Nanobody side chains at a helical site on a Bacillota phosphoesterase

The site on this phosphoesterase from Bacillota poses a problem of mixed chemistry. Two helices present leucine and isoleucine side chains among acidic residues, arginines and small hydroxyl groups. A binder has to cover the nonpolar surface while leaving the polar groups either a partner or access to water.

Target sequence: MKLTVFSDCHGNLENAIRILTESEADCYLFCGDGIRDAESAADLLDKRLIAVLGNCDRDETGEAERLLELDGVRILLTHGHGYSVKSSLLPLRRRALELDVQLVLYGHTHLPALSEEEGVLFCNPGSCMGDRLYAEIELQDGKVADARLCQAEHRITRRMKPTWWKS

Starting nanobody sequence: QVKLQESGGGLVQPGGSLRLSCASSVPVSSFFFTGWYRQAPGKQRELVAGIFTNGSPVYADSVKGRFTISRDDAKNTVFLQMNSLTTEDTAVYYCNALGKTGGRVTLYWGQGTQVTVSS

In silico complex, binder last:
């Protein structure tokens, strides 16, 4: 199962459309801040979208965060502002362990990141707004098989295979 | 009431070319985005190409370098030039437009035109 993850569009509907056009996936996940643009791009392109609200999504309807299970993988989808991710990932890491998730998707910082901690993969796709950043994640057999940080029109900028995948 | 009408479909040999037209009942410059979609039998509808208000295009990877989208504001028409066609390009092609006014988004769809690539 292939996922495309994007975040922080902040009114840039054009970049949302470019990302969803370029990245073919079974499901598209949005980490907040521009939910109206994400929903509009997904509706235009007939894509399956799962989205959460960010701190800038005022007067919008939706969930602040979501617990998902896709292809047997347990996922926390959140914007991250409620965990102070600009200061530290420790609160979000603690939450991930409490929820027993394997994958955490967050945004807010506008900084693309991939890291693995205690068998949990943390992915921030970066901002869709300026540099058209997004992430691609592959799920297989109840595990995260691959994760890639990408830029529209330049494709892959960084890649990470989780350590448990190699066993 | 916005109306979109596709034309230019038909039967063509592999390696051939076609030009699709999407005529609009309102100025095409009033749309945030105008796109060409296609749907092959038993497949999901997919975006092929689009053009934004500012004239910037976007293309699906499968058609880059072969297809060119363009807009003629004087004719209220968006064109899709399709070159180097293969049997994989056989589908019904739909014109679509996205209007954006004050944060509201409205989608408009044409009726479709058949493109068949066959030897």
């Amino acid at each position: 199962m292939k996922l495309t993850v994007f975040s922080d569009c902040h009114g840039n509907l054009e970049n949302a459309i470019r990302i969803l056009t370029e990245s073919e996936a079974d499901c598209y996940l949005f980490c907040g801040d521009g939910i109206r643009d994400a929903e509009s791009a997904a509706d235009l392109l007939d894509k399956r979208l799962i989205a959460v609200l960010g701190n800038c999504d005022r007067d919008e309807t939706g969930e602040a965060e979501r617990l998902l299970e896709l292809d047997g993988v347990r996922i926390l989808l959140t914007h991250g502002h409620g965990y102070s991710v600009k200061s530290s990932l420790l609160p979000l890491r603690r939450r991930a362990l409490e929820l027993d998730v394997q994958l955490v998707l967050y945004g807010h910082t506008h900084l693309p990141a991939l890291s693995e901690e205690e068998g949990v993969l943390f992915c921030n796709p970066g901002s869709c707004m300026g540099d058209r950043l997004y992430a691609e994640i592959e799920l297989q057999d109840g595990k995260v098989a691959d994760a890639r940080l990408c830029q529209a029109e330049h494709r892959i900028t960084r890649r990470m295979k989780p350590t448990w995948w190699k066993s | 009431q916005v109306k979109l009408q596709e034309s230019g479909g038909g039967l063509v040999q592999p390696g051939g070319s076609l030009r699709l037209s999407c005529a609009s009942s309102v100025p095409v410059s009033s749309f945030f985005f105008t796109g060409w979609y296609r749907q092959a039998p038993g497949k999901q509808r997919e975006l092929v190409a689009g053009i934004f208000t500012n004239g910037s295009p976007v293309y699906a990877d499968s058609v880059k370098g072969r297809f060119t989208i363009s807009r003629d504001d004087a004719k209220n028409t968006v064109f899709l030039q399709m070159n180097s066609l293969t049997t994989e390009d056989t589908a019904v092609y739909y014109c679509n437009a996205l209007g954006k006014t004050g944060g509201r988004v409205t989608l408009y769809w044409g009726q479709g035109t058949q493109v068949t690539v066959s030897s």

Every structure here is modelled, and every statement about binding is a prediction from those models rather than a measurement. Residues are numbered sequentially along each chain, not by an antibody scheme.

In the starting model, the binder's CDR1 places F32 against target L13 and E14, and F33 against target I17 and L44. In CDR2, F52 lies across target E14, I17 and R18, V58 meets target T21, and both S56 and the backbone of P57 hydrogen-bond to target R18. In CDR3, L98, V105 and L107 together cover target S40, D43 and L44. Framework Y37 hydrogen-bonds to the backbone of target L44 and rests against L44 and L45, while framework L47 contacts target T21 and L45. This design is the first running best, and each mutant is made from and compared with the running best of the moment.

1. K100L/L107M, both in CDR3, is predicted to be harmless, with binding about level. Binder K100 only grazes target G11, L13 and D37, and leucine there only grazes L13. Methionine at 107 keeps the contact with target L44 but loses the one with D43. Little seems to be gained or given up, and the starting design remains the running best.

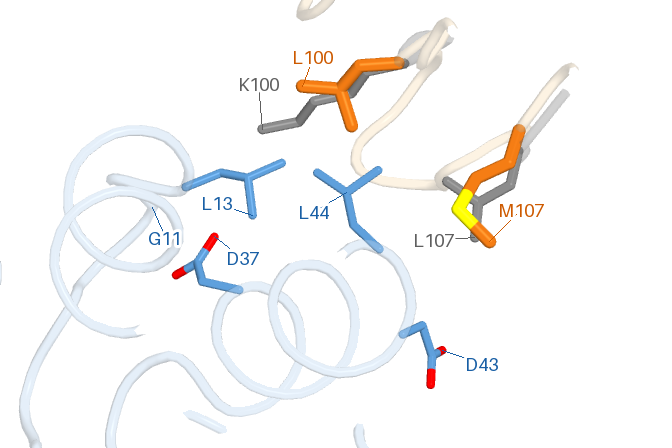
K100L/L107M beside target G11, L13, D37, D43 and L44, with old side chains gray, new ones orange and target residues blue. These views use one predicted model apiece and draw its polar contacts as dashes; a bond that most other predictions lack is treated as absent in the text.

2. With L107W alone, computed binding goes down. The binder's leucine fits against target D43 and L44, whereas the tryptophan mutant cannot be placed reliably, so there are no new contacts to read. Since flexible methionine is tolerated here, the large, rigid indole may simply not fit. L107 stays.

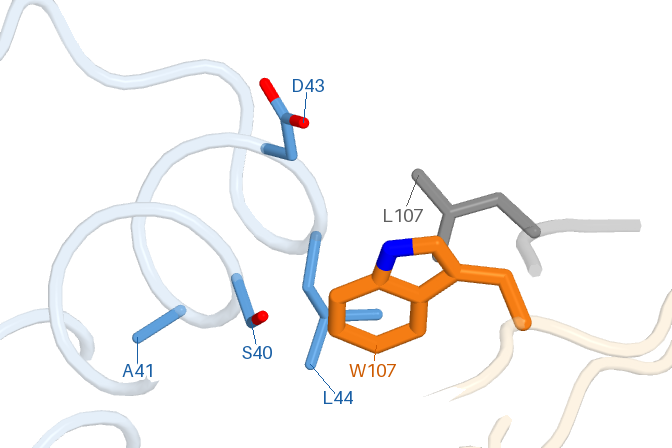
L107W with target S40, A41, D43 and L44.

3. V58L lengthens a CDR2 side chain by one carbon, and computed binding goes up sharply. Both valine and leucine sit against target T21, so the contacts alone do not explain the size of the gain. Leucine's extra reach may fill the space beside the helix more snugly. This mutant becomes the running best.

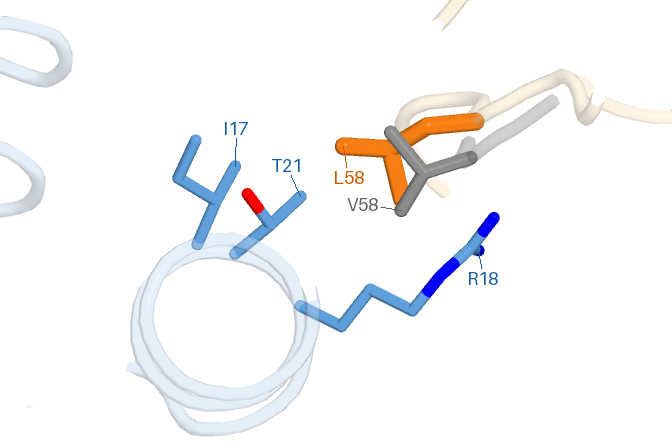
V58L with target I17, R18 and T21.

4. F33V/S56Y is predicted to be very harmful. In the running best, binder F33 covers target L44 and binder S56 hydrogen-bonds to target R18; the mutant yields no dependable model of the complex. Valine could leave nonpolar surface uncovered, or tyrosine could crowd the arginine, but the two effects cannot be separated. Neither replacement is kept.

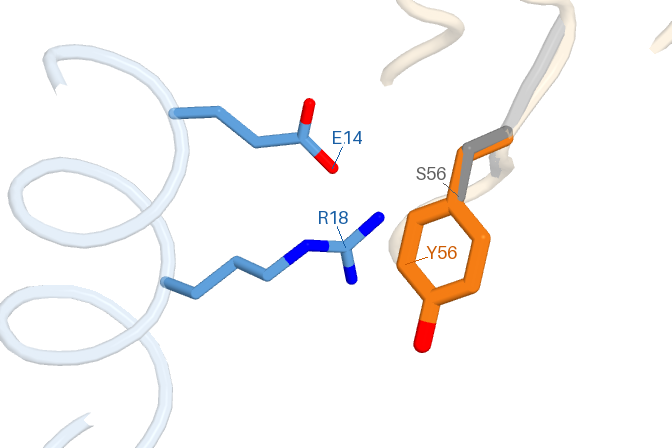
S56Y, overlaid on the earlier design's pose, with target E14 and R18.

5. F52I, in CDR2, sends computed binding far down. The phenylalanine spans target E14, I17 and R18, and with isoleucine the binder's placement becomes uncertain. Being hydrophobic appears insufficient here: a flat ring can probably cover I17 and the carbon stems of the two charged residues in a way that a branched chain cannot. F52 stays.

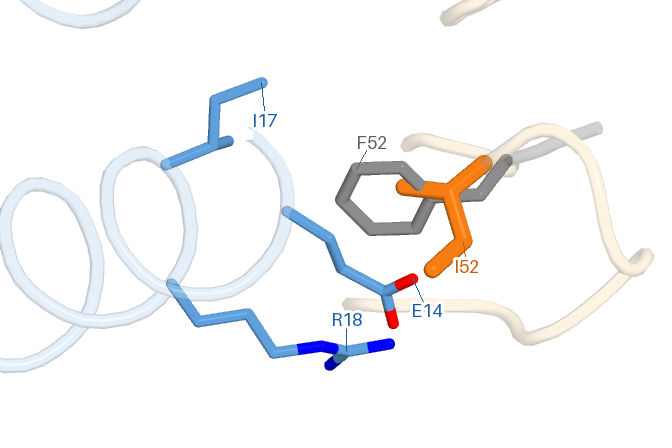
F52I, overlaid on the earlier design's pose, with target E14, I17 and R18.

6. F33W/V105H is predicted to be helpful. The larger ring at binder position 33 reaches target I17 as well as L44, bridging the two helices, while position 105 trades target S40 for L13. Elsewhere, binder N54 gains a hydrogen bond to target E14, and the backbone of binder G103 gains one to target R36. On the other hand, binder L98 leaves target L44, and binder R104 comes near the like charge of R36. Neither replacement can be credited alone, and both enter the running best alongside L58.

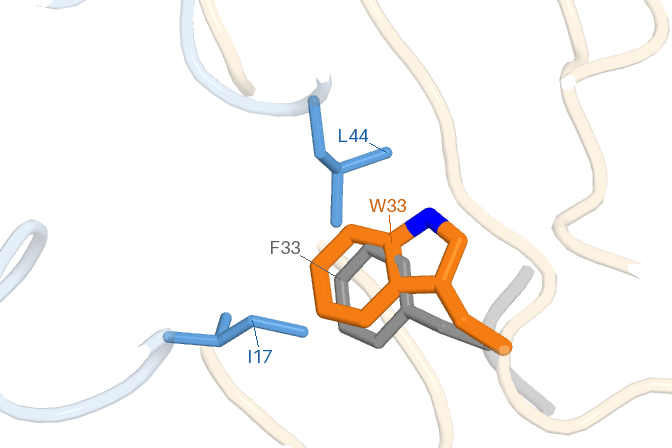
F33W with target I17 and L44.

7. For F32M/L58W, computed binding goes down steeply. Binder F32 touches target L13, E14 and I17, but methionine retains only L13. Binder L58 lies against target R18 and T21, while tryptophan keeps only T21 and hydrogen-bonds to its backbone. The binder shifts, making some new contacts but losing the hydrogen bonds from its N54, P57 and G103 to target E14, R18 and R36. Excess bulk at 58 is a plausible cause, though it is not isolated. The running best is unchanged.

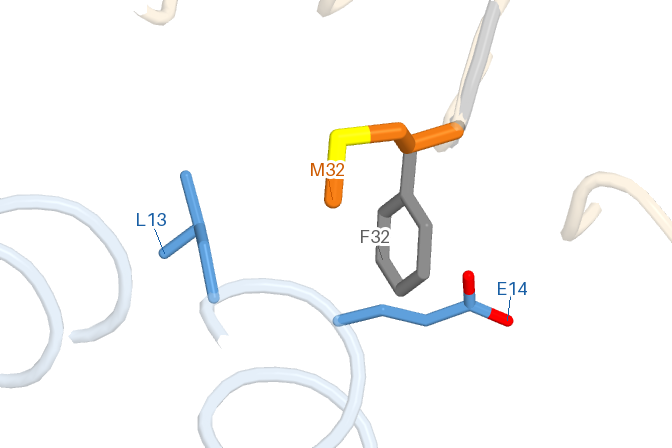
F32M with target L13 and E14, the old binder overlaid on the new pose.

8. G103D, in CDR3, leaves computed binding about where it is. The backbone hydrogen bond to target R36 persists, and the aspartate adds a salt bridge to the same arginine. An ion pair near solvent often does little more than repay the cost of displacing water, which may be the case here. The running best keeps glycine.

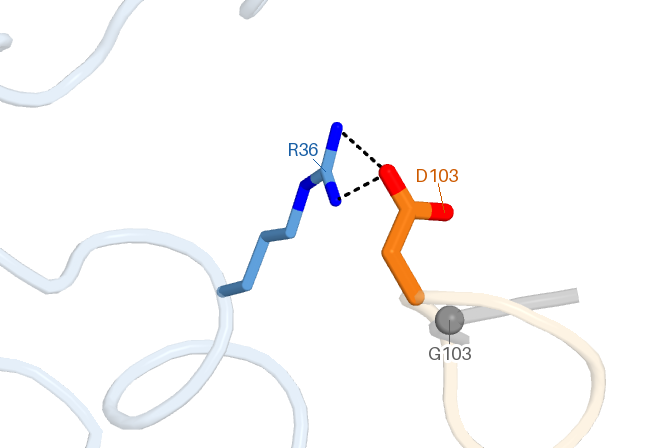
G103D with target R36.

9. L98E, also in CDR3, is predicted to be strongly harmful. Binder L98 makes only glancing contact with target L13, yet the glutamate mutant has no trustworthy docked arrangement. This position meets target L44 in earlier models, so it probably borders the nonpolar patch, where a partly buried carboxylate would be costly. The leucine stays.

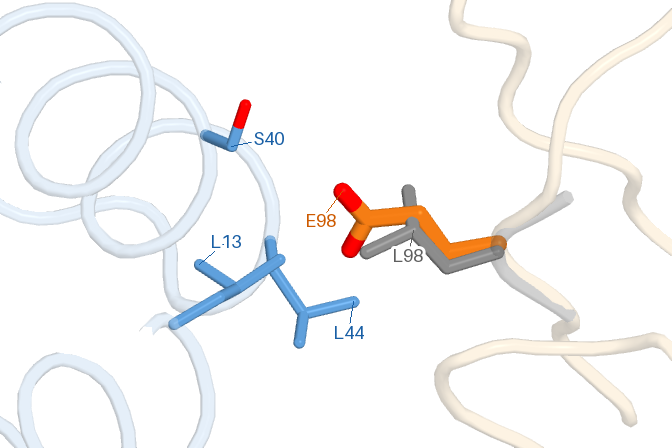
L98E, overlaid on the earlier design's pose, with target L13, S40 and L44.

10. F32L/L58M makes no appreciable difference to computed binding. Leucine at 32 keeps target L13 but gives up E14 and I17, and methionine at 58 keeps target T21 while exchanging R18 for I17. Binder H105 moves from target L13 to R36 and D37 and hydrogen-bonds to S40. Gains may offset losses, or the lost contacts may be worth little. The pair is not carried forward.

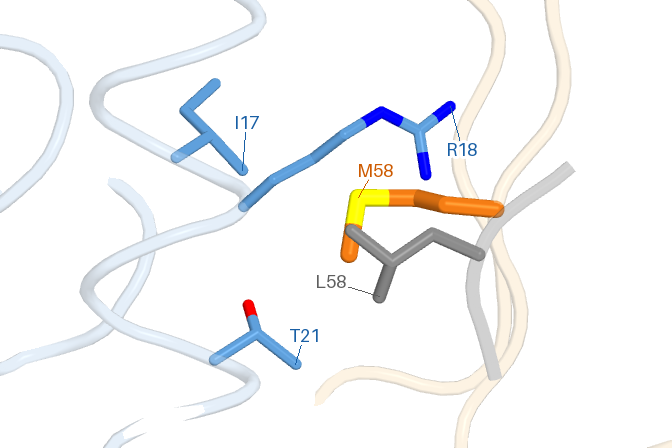
L58M with target I17, R18 and T21.

11. Computed binding with F52P goes down. Proline meets target T21 in place of the ring's E14, I17 and R18, and the binder settles differently. Its W33 leaves target I17 and picks up L45, its F32 loses target L13, and its N54 loses the hydrogen bond to target E14. As with isoleucine, the result suggests that the phenyl ring helps set the binder's position. F52 is retained.

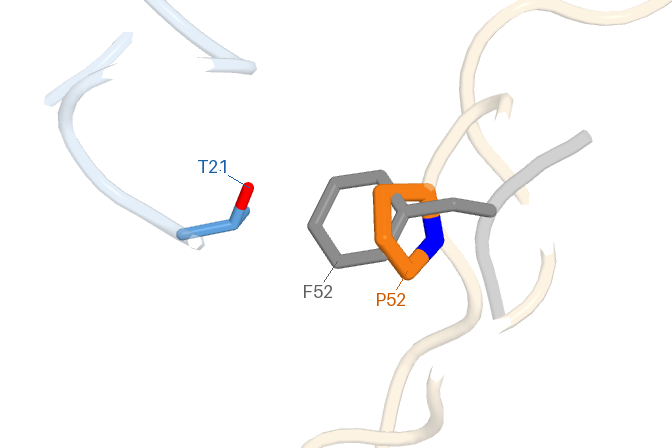
F52P with target T21, the old binder overlaid on the new pose.

12. F32V/F52Y is predicted to be very harmful. Tyrosine contacts the same target E14, I17 and R18 as phenylalanine, while valine at 32 reaches only target L13. Binder L58 loses target R18, and binder H105 gains contacts with target R36 and S40. These changes do not readily explain so large a drop. The added hydroxyl may be poorly accommodated, or the branched valine may disturb CDR1. Both replacements are dropped.

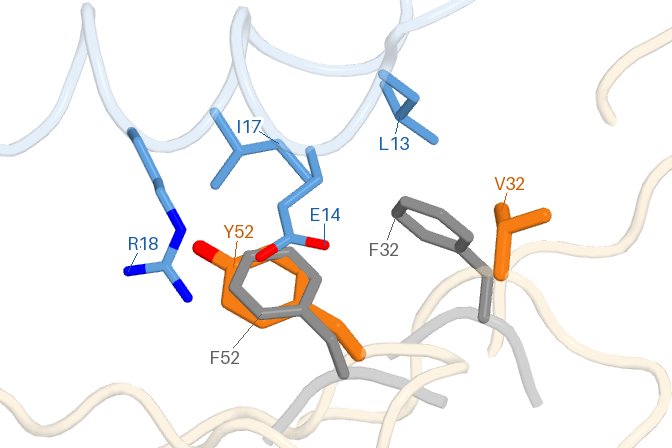
F32V/F52Y with target L13, E14, I17 and R18.

13. W33F/H105S is predicted to be harmless but brings no gain. Phenylalanine at 33 holds target L44 and loses I17, and serine at 105 hydrogen-bonds to target S40 instead of resting on L13. Binder K100 gains a salt bridge with target D37, while binder L58 loses target R18. Tryptophan thus seems dispensable in this combination, perhaps because the polar contacts compensate. The running best keeps W33 and H105.

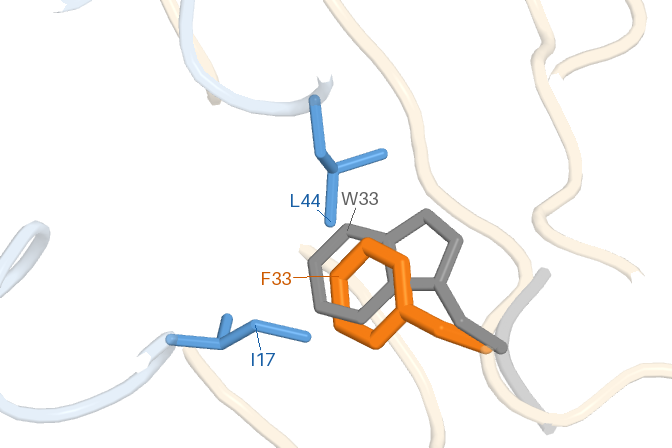
W33F with target I17 and L44.

14. With F32L/F52K, computed binding goes far down. The two binder rings together cover target L13, E14, I17 and R18, and without them no reliable complex emerges. Leucine at 32 is tolerated in mutant 10, so suspicion falls on the lysine, which would put a positive charge beside target R18 and over nonpolar I17. The mutant is set aside.

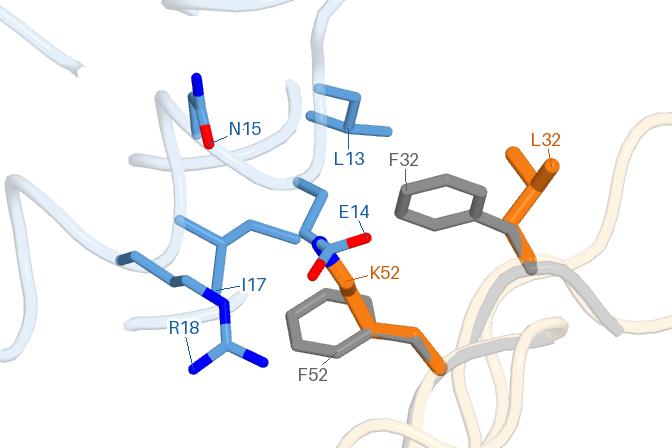
F32L/F52K, overlaid on the earlier design's pose, with target L13, E14, N15, I17 and R18.

15. N96H/R104N, both in CDR3, holds computed binding roughly steady. Histidine at 96 turns a faint contact with target L44 into a full one. Asparagine at 104 removes the like charge near target R36 but also the salt bridge with target E60, effects that may cancel. Binder L98 regains target L44, and binder H105 swaps target L13 for a hydrogen bond to S40. The running best stands.

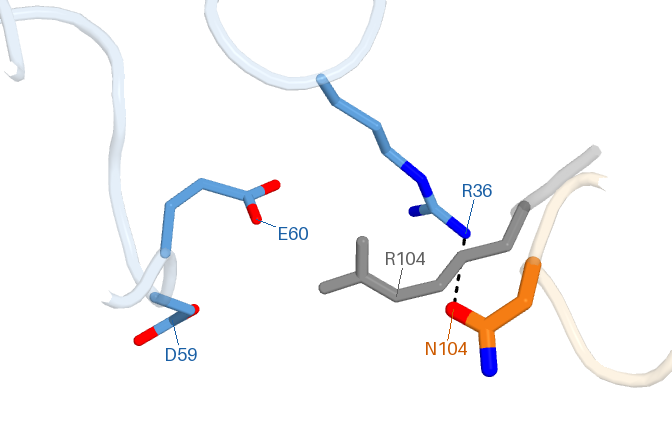
R104N with target R36, D59 and E60.

16. For F32A/P57T, computed binding goes up. Alanine at 32 only brushes target L13, giving up the ring's hold on L13, E14 and I17, and threonine at 57 preserves the backbone hydrogen bond to target R18. Binder S56 gains a hydrogen bond to target E14, and binder L98 returns to target L44. Less bulk in CDR1 or a freer CDR2 backbone may let the binder seat better, but neither replacement is tested alone. This mutant becomes the running best.

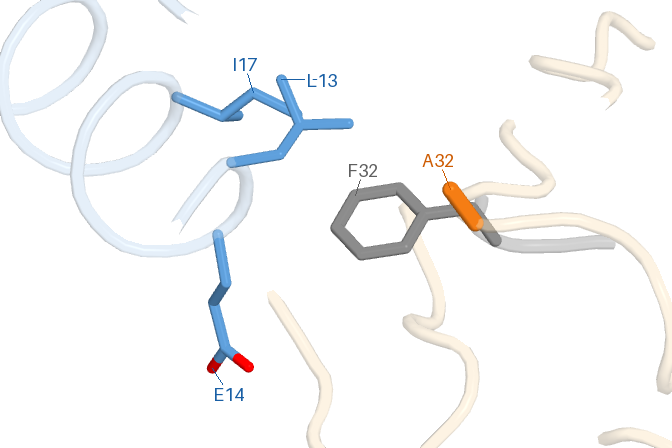
F32A with target L13, E14 and I17.

The best design overall is mutant 16, which carries F32A/F33W/P57T/V58L/V105H relative to the start. Its computed binding is far above that of the starting design, and its interface is modelled with confidence.

Final sequence: QVKLQESGGGLVQPGGSLRLSCASSVPVSSFAWTGWYRQAPGKQRELVAGIFTNGSTLYADSVKGRFTISRDDAKNTVFLQMNSLTTEDTAVYYCNALGKTGGRHTLYWGQGTQVTVSS

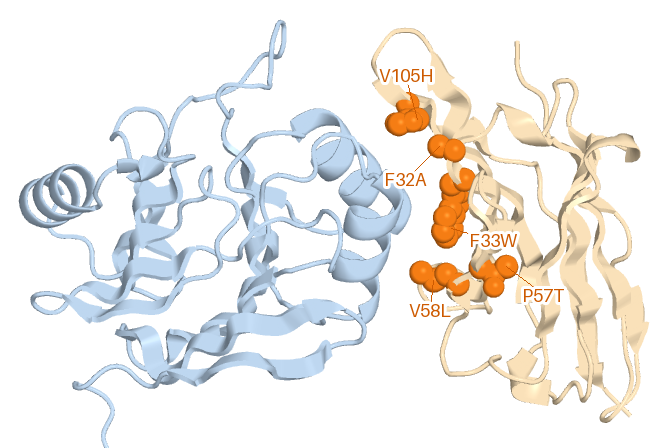
The whole final complex, with the target pale blue, the binder pale orange and the side chains that differ from the start as orange spheres.

The predictions favor a binder that covers the target's I17 and L44 with well-fitted nonpolar side chains. Binder position 52 prefers phenylalanine, lying on target E14 and I17, and every mutant that replaces it fares worse. Position 58 prefers leucine over valine against target R18 and T21, the only gain traced to a single replacement, with methionine tolerated in one pairing. Position 33 suits an aromatic ring, and tryptophan reaches both helices. Leucines at 98 and 107 complete the cover of target L44, while position 32 can be as small as alanine, at least alongside T57.

Around this core, the favored model has hydrogen bonds from binder N54 and S56 to target E14, from the binder backbone at 57 and 103 to target R18 and R36, and from binder Y37 to the backbone of target L44. An added salt bridge to R36 brings no predicted benefit. The predictions argue against glutamate at 98, tryptophan at 107 and loss of the phenyl ring at 52. Less certainly, because they appear only in pairs, they also disfavor tyrosine or lysine at 52, tryptophan at 58, and valine at 33 combined with tyrosine at 56.